A phenylalanine in a loop of the target sits among several hydrophobic side chains of the starting nanobody (VHH). The target is an I78 family peptidase inhibitor from Pseudomonas typographi, and the nanobody's CDR3 also runs along one of its strands and reaches a helix.

Target sequence: MDNQHVVQALQHLLGTTYDKTTKSTVTELTGRTRVVGPNDITTREFDLQRVHVRVGAQGRIEAITFG

Starting binder sequence: QVQLVESGGGLVQAGDSLRLSCAASGRTDSIEYSGWFRQALGKEREFVAVIELEDDIPYYTDSVKGRFTISRDNAKNTVYLQMNSLKPEDTAVYYCARFSSYFSLRSRKFIEYWYWGQGTQVTVSS

Backbone model:
Amino acid sequence: MDNQHVVQALQHLLGTTYDKTTKSTVTELTGRTRVVGPNDITTREFDLQRVHVRVGAQGRIEAITFG
Amino acid sequence: QVQLVESGGGLVQAGDSLRLSCAASGRTDSIEYSGWFRQALGKEREFVAVIELEDDIPYYTDSVKGRFTISRDNAKNTVYLQMNSLKPEDTAVYYCARFSSYFSLRSRKFIEYWYWGQGTQVTVSS
């Protein structure tokens, strides 16, 4: 599944609240095993298949980025 | 829409240093990476170092960690690669890149692009 299809599978998550189930939901919907949330310790790896879930100040998902 | 101009390549001896520069013109996106890839003769283009422009977080391939440093000057819209302790295996054409891949509430569509410079040759002799 390429990143355009990952976005299609995840776009309904934008605007929803990030919680402890969100990373497993992303993996279930996309098959992507490398998922990073806002509170994760991030290694200095660069991987376009890694999914970053970016969250705003109110805890809502604002963006899905790859890198 | 974005133009990238590399400079700073050349012929040096093993152990020497070089500093590459990449000046960018055109629009800027807050969710974007800029950095350097290289291609040795007969090989595929490979990741060297990138910096995430929002947070200034640098990323390096393993073979250059501790020797190369990526940095930027926002006032000049320029990204630098300081290359120390150069080795013959660092010989390649170095390409500046600016790229992004994201979907956000603001963009309301998937944004994906790659812009490449024309490349600058780095040759390291033993």

All structures here, and all gains, losses and ties in binding, are computed rather than measured. Mutations are always in the binder, which is numbered sequentially, not by an antibody scheme.

## Variant 1

Is my colleague right that Y33F is predicted to bind more poorly than the starting design?

Yes, predicted binding is weaker, so Tyr33 stays. This CDR1 residue rests against Phe46, the target's loop phenylalanine, with or without its hydroxyl. The contacts do not explain the loss.

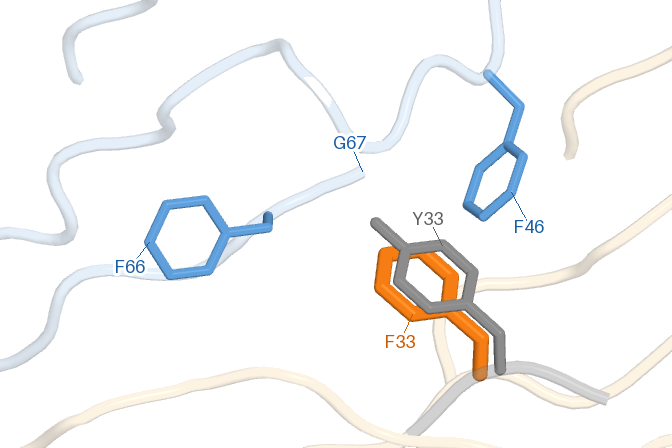
Y33F beside target Phe46, Phe66 and Gly67, with the old side chain gray, the new one orange and target residues blue. Throughout, dashed lines are the polar contacts of just the one model drawn; the discussion ignores those that don't recur across predictions.

## Variant 2

If we make F103Y, do we lose predicted affinity?

Yes, it falls sharply, and the starting design stands. In CDR3, Phe103 touches target Val7, Gln11 and Leu14 and forms a backbone hydrogen bond with target Ile64. Tyrosine brings a hydroxyl to this largely nonpolar patch, but the variant cannot be placed reliably, so the cause is unclear.

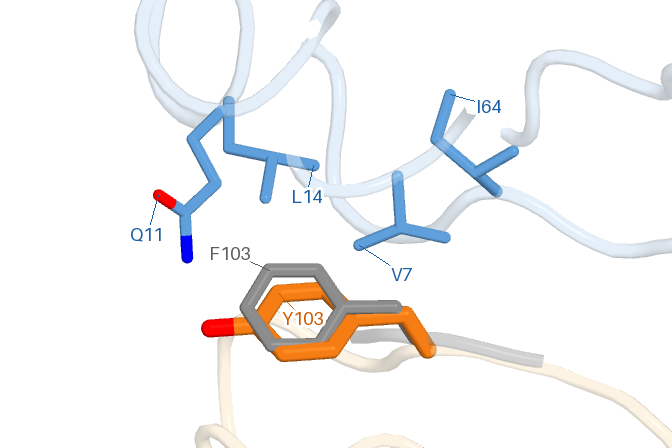
F103Y with target Val7, Gln11, Leu14 and Ile64.

## Variant 3

Will Y33F/F99L/S104R let the binder engage the target more strongly in the model?

Yes, modelled binding is stronger, and all three mutations are carried forward. Phe33 and the smaller Leu99 in CDR3 still meet target Phe46, and Phe33 now reaches target Gly67. Arg104 lies against target Ala63, as serine did.

Elsewhere, binder Ile57 gains contact with target Arg44, and binder Ser101 gains a hydrogen bond to target Asn3. The salt bridge from binder Glu52 to target Arg54 disappears, as does the contact of binder Phe103 with target Gln11. Since Y33F alone is unfavorable, the gain presumably needs one or both of its companions.

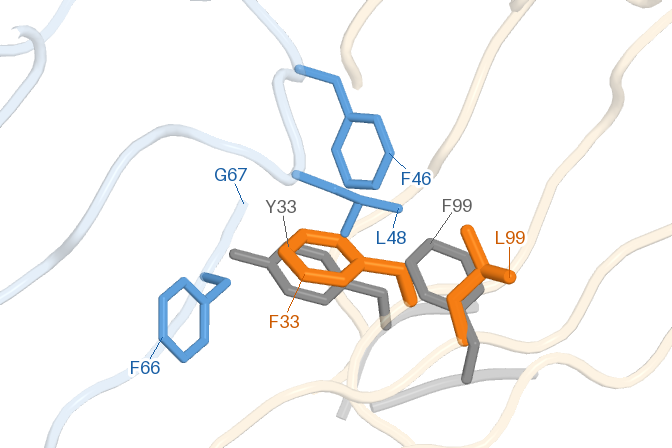
Y33F and F99L with target Phe46, Leu48, Phe66 and Gly67.

## Variant 4

My colleague expects F33I/Y59R/F103Y/L105F to bind more poorly than the best design so far. Does the prediction agree?

Yes, by a wide margin, and the set is dropped. It alters the binder's contacts with both the target loop around Phe46 and the patch around target Leu14. No dependable complex emerges, and no single mutation can be blamed.

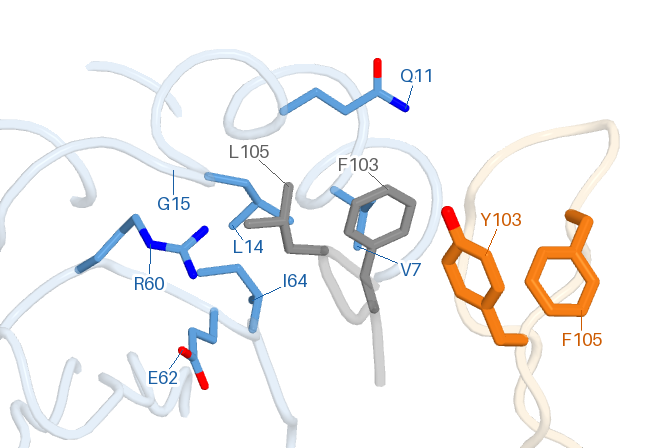
F103Y and L105F laid onto the earlier design's pose, near target Val7, Leu14, Glu62 and Ile64.

## Variant 5

Does I57L/Y59M/L99I/S101E cost predicted affinity?

Yes, a great deal, so none of it is kept. Beforehand, binder Ile57 and Tyr59 touch target Arg44, Leu99 meets target Phe46, and Ser101 bonds to target Asn3 and Phe66. A larger, charged glutamate may fit badly in the serine's place, though there is no trustworthy structure to confirm this.

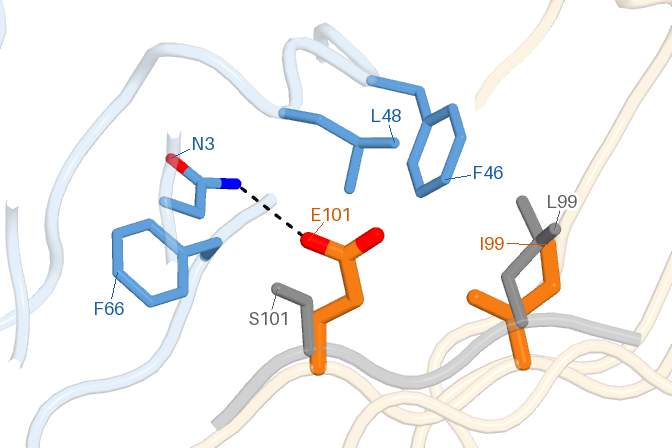
S101E and L99I with target Asn3, Phe46, Leu48 and Phe66.

## Variant 6

Will V50M strengthen the modelled interaction?

No, it becomes far weaker, and Val50 stays. This CDR2 valine is one of the side chains surrounding target Phe46. The longer, more flexible methionine may crowd that ring, although the variant's position on the target is uncertain.

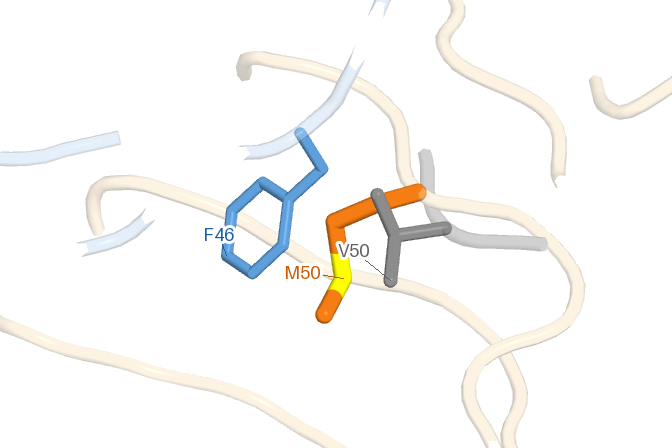
V50M with target Phe46.

## Variant 7

Is it true, as my colleague thinks, that S101A weakens predicted binding?

Yes, greatly, so Ser101 is retained. Alanine still lies against target Phe66 and keeps the backbone hydrogen bond to it, but has no hydroxyl to bond with target Asn3. That missing bond is the likely cause, and a regained contact between binder Phe103 and target Gln11 does not make up for it.

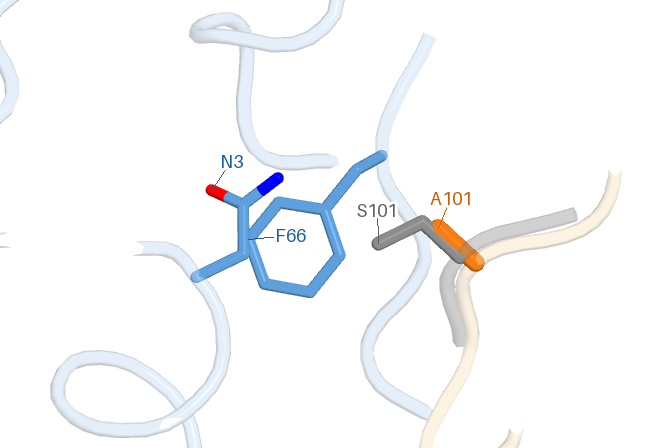
S101A with target Asn3 and Phe66.

## Variant 8

If we make Y59L/L99Y/F103Y/L105I, does computed affinity fall?

Yes, steeply, and the variant is set aside. Tyrosine adds bulk where binder Leu99 meets target Phe46. Isoleucine branches close to the backbone where binder Leu105 pairs with target Glu62. Either might disturb the fit, but four changes and no reliable binding arrangement leave the cause open.

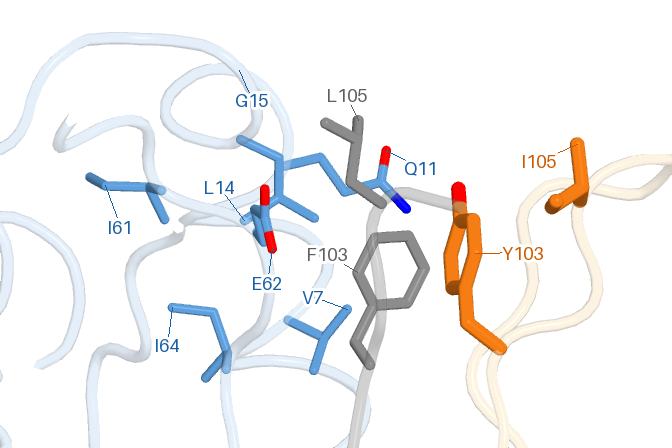
F103Y and L105I laid onto the earlier design's pose, near target Val7, Leu14, Glu62 and Ile64.

## Variant 9

Is Y59R predicted to give a firmer hold on the target?

Yes, predicted binding improves, and Arg59 is carried forward. In CDR2, Tyr59 rests against target Arg44 and Glu45. Arginine keeps the Arg44 contact and donates a hydrogen bond to the Glu45 backbone. That bond seems to outweigh the cost of bringing a positive charge close to target Arg50.

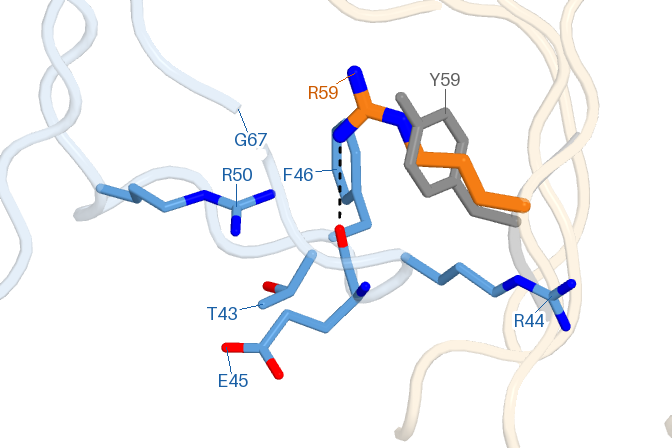
Y59R with target Arg44, Glu45, Phe46, Arg50 and Gly67.

## Variant 10

My colleague suspects that F103V/R104S/L105K/F110Y binds more poorly in the model. Is that so?

Yes, modelled binding is much poorer, and the set is discarded. Binder Phe103, Leu105 and Phe110 together cover target Val7 and Leu14, while Arg104 touches target Ala63. Making this cover smaller and more polar plausibly harms it, but the model settles on no convincing complex.

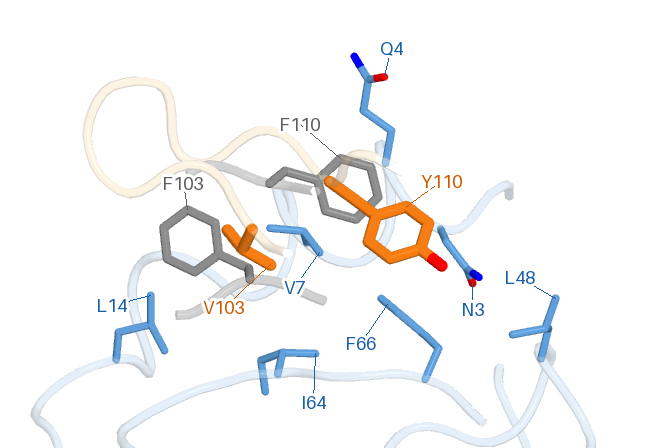
F110Y and F103V with target Asn3, Gln4, Val7, Leu14 and Ile64.

## Variant 11

Do we lose predicted affinity with W114F?

No, we gain it, and Phe114 joins the best design so far. Both aromatic side chains contact target Leu48 from the end of CDR3. The smaller ring may sit more comfortably there, though the unchanged contact does not explain the gain.

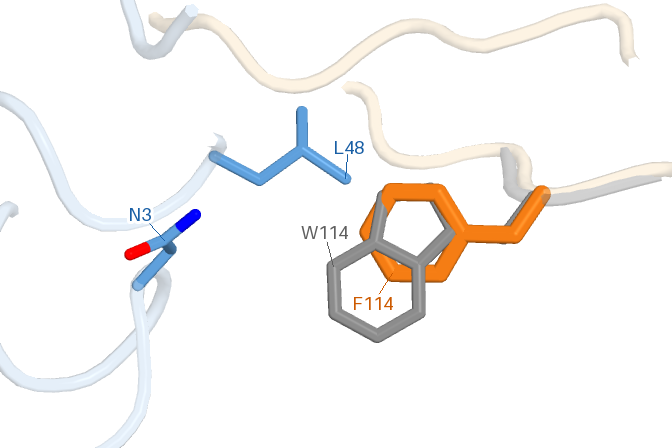
W114F with target Asn3 and Leu48.

## Variant 12

Will L99S/S101R/Y102F/R104L tighten computed binding?

No, it weakens greatly, and nothing is kept. Binder Tyr102 and Arg104 normally lie on target Thr65 and Ala63. Serine at 99 offers target Phe46 less nonpolar surface, and arginine at 101 removes the hydroxyl that bonds to target Asn3. The S101A result makes position 101 a suspect, but this variant yields no reliable structure.

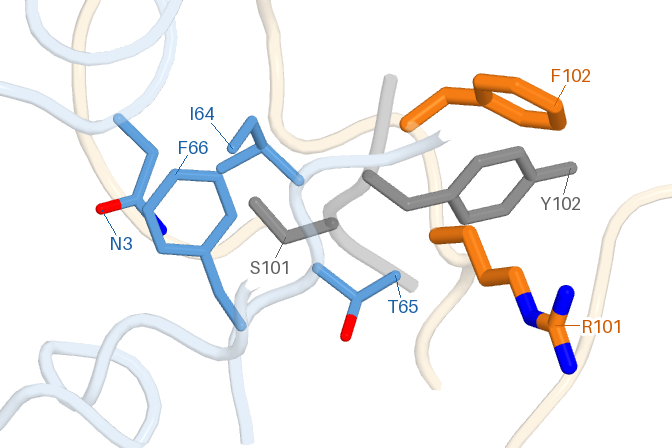
S101R and Y102F laid onto the earlier design's pose, near target Asn3, Ile64, Thr65 and Phe66.

## Variant 13

Is my colleague right to expect poorer binding from E32Q/F103Y/I111T/Y113E?

No, it is predicted to bind more strongly, and all four mutations are carried forward. Binder Tyr103 keeps the phenylalanine's contacts with target Val7, Leu14 and Ile64. Binder residue 32 only grazes target Thr65 and Phe66, and residues 111 and 113 make no lasting target contact, before or after.

The salt bridge from binder Glu52 to target Arg54 returns, which may help, but no one mutation can be credited. F103Y, so costly in the starting design, is evidently tolerated in this setting.

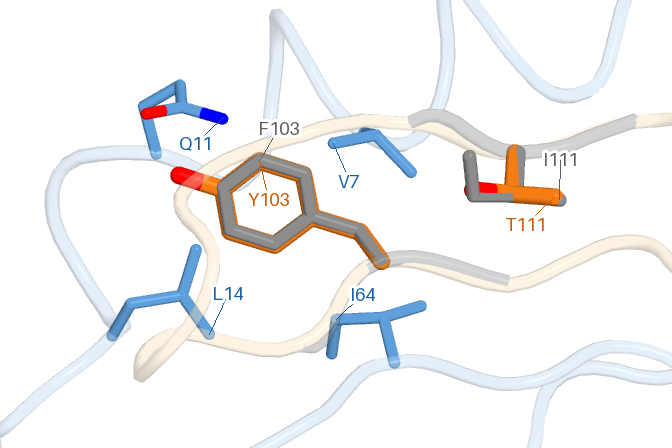
F103Y and I111T with target Val7, Gln11, Leu14 and Ile64.

## Variant 14

If we make F110R, is affinity expected to fall?

Yes, a large drop is predicted, so Phe110 stays. Its ring lies against Asn3, Gln4 and Val7 of the target helix. A flexible, charged arginine probably cannot replace that flat nonpolar face, and the binder can no longer be placed with confidence.

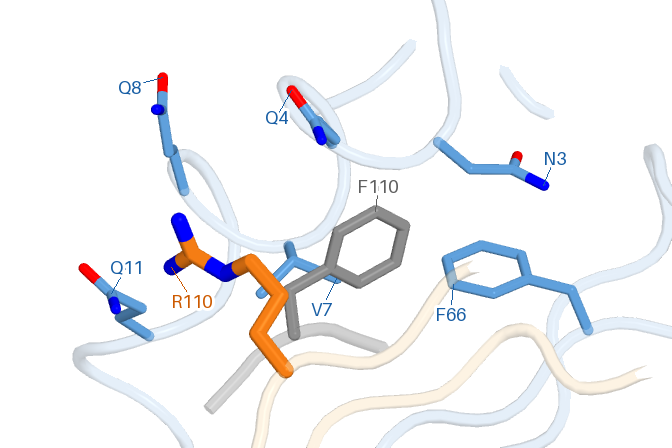
F110R with target Asn3, Gln4, Val7, Gln8 and Gln11.

## Variant 15

Will R59Y/Y103F/L105F/F110L let the modelled binder engage more strongly?

No, far less strongly, and the set is rejected. Binder Arg59 by now bonds to the backbones of target Glu45 and Gly67, and tyrosine makes neither bond. Leu110 loses touch with target Asn3. Binder Glu52 also loses its salt bridge, and framework Phe47 its contact with target Glu45.

Phe103 adds contact with target Gln11, and Phe105 with target Gly15, apparently too little to compensate.

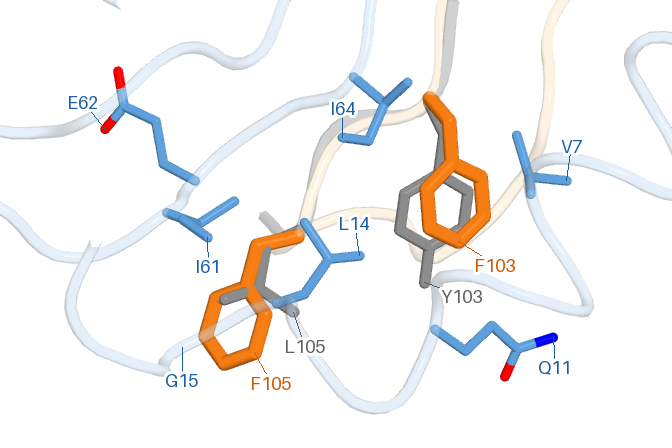
Y103F and L105F with target Val7, Gln11, Leu14, Gly15 and Glu62.

## Variant 16

My colleague thinks R59M/L99M/L105N/F114L lowers predicted affinity. Does it?

Yes, severely, so the best design so far is unchanged. Methionine cannot make the side-chain hydrogen bonds of binder Arg59, and Asn105 puts a polar group where leucine meets target Leu14. Partners of target Phe46 and Leu48 change too. These remain possible causes only, as no credible complex is found.

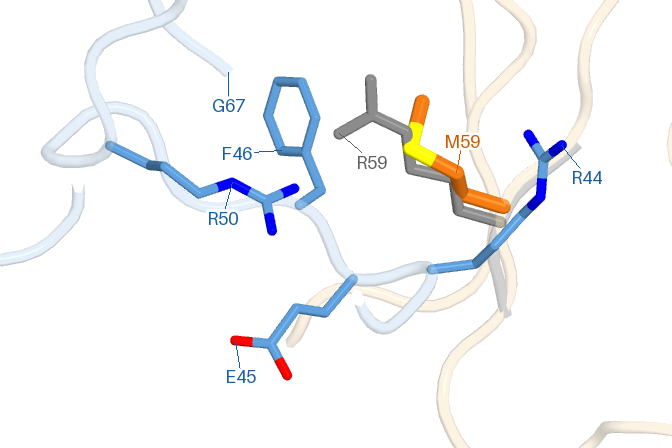
R59M with target Arg44, Glu45, Arg50 and Gly67.

## Variant 17

If we make Y103F, do we lose computed affinity?

No, it is about the same, and the design keeps Tyr103. Either ring touches target Val7 and Leu14, with the same backbone bond to target Ile64. The hydroxyl seems dispensable here, which suggests that the gain in variant 13 comes from among its other mutations.

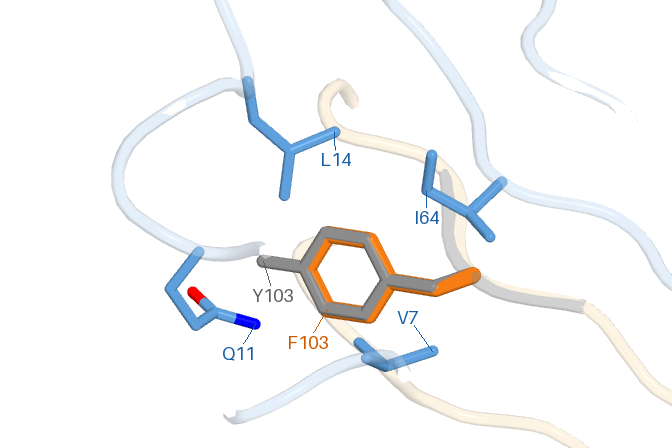
Y103F with target Val7, Gln11, Leu14 and Ile64.

## What the target wants

The best design overall is variant 13, which carries E32Q/Y33F/Y59R/F99L/F103Y/S104R/I111T/Y113E/W114F. It is predicted to bind far better than the starting design, with a confidently modelled interface.

Final binder sequence: QVQLVESGGGLVQAGDSLRLSCAASGRTDSIQFSGWFRQALGKEREFVAVIELEDDIPRYTDSVKGRFTISRDNAKNTVYLQMNSLKPEDTAVYYCARLSSYYRLRSRKFTEEFYWGQGTQVTVSS

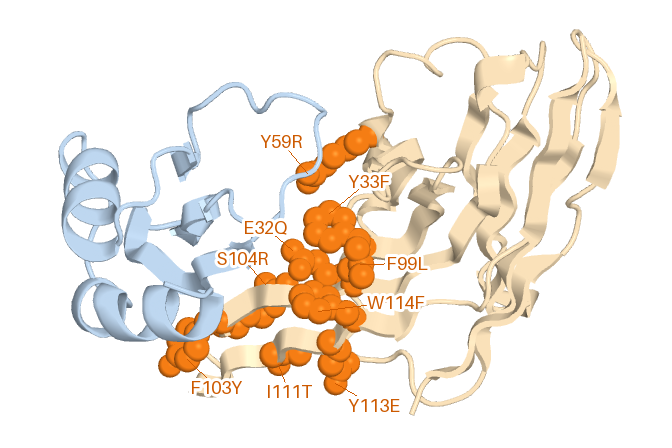
The final complex, with the target pale blue, the binder pale orange and the side chains that differ from the start as orange spheres.

The predictions favor a hydrophobic pocket around target Phe46, built from binder Phe33, Phe37, Phe47, Val50 and Leu99, with Phe114 against target Leu48. Beside it they favor arginine at binder position 59, bonding to the backbones of target Glu45 and Gly67. The best design also pairs binder Glu52 with target Arg54.

Along CDR3, they favor backbone hydrogen bonds from binder positions 101, 103 and 105 to target Phe66, Ile64 and Glu62. The preferred side chains are serine at 101 for target Asn3, an aromatic ring at 103 and leucine at 105 for target Leu14, and phenylalanine at 110 for the target helix.

The clearest things to avoid, each predicted to be very costly alone, are methionine at binder position 50, alanine at 101 and arginine at 110. Y33F and F103Y both lower predicted binding in the starting design yet appear in the best one, so a mutation needs to be judged in the sequence that will carry it.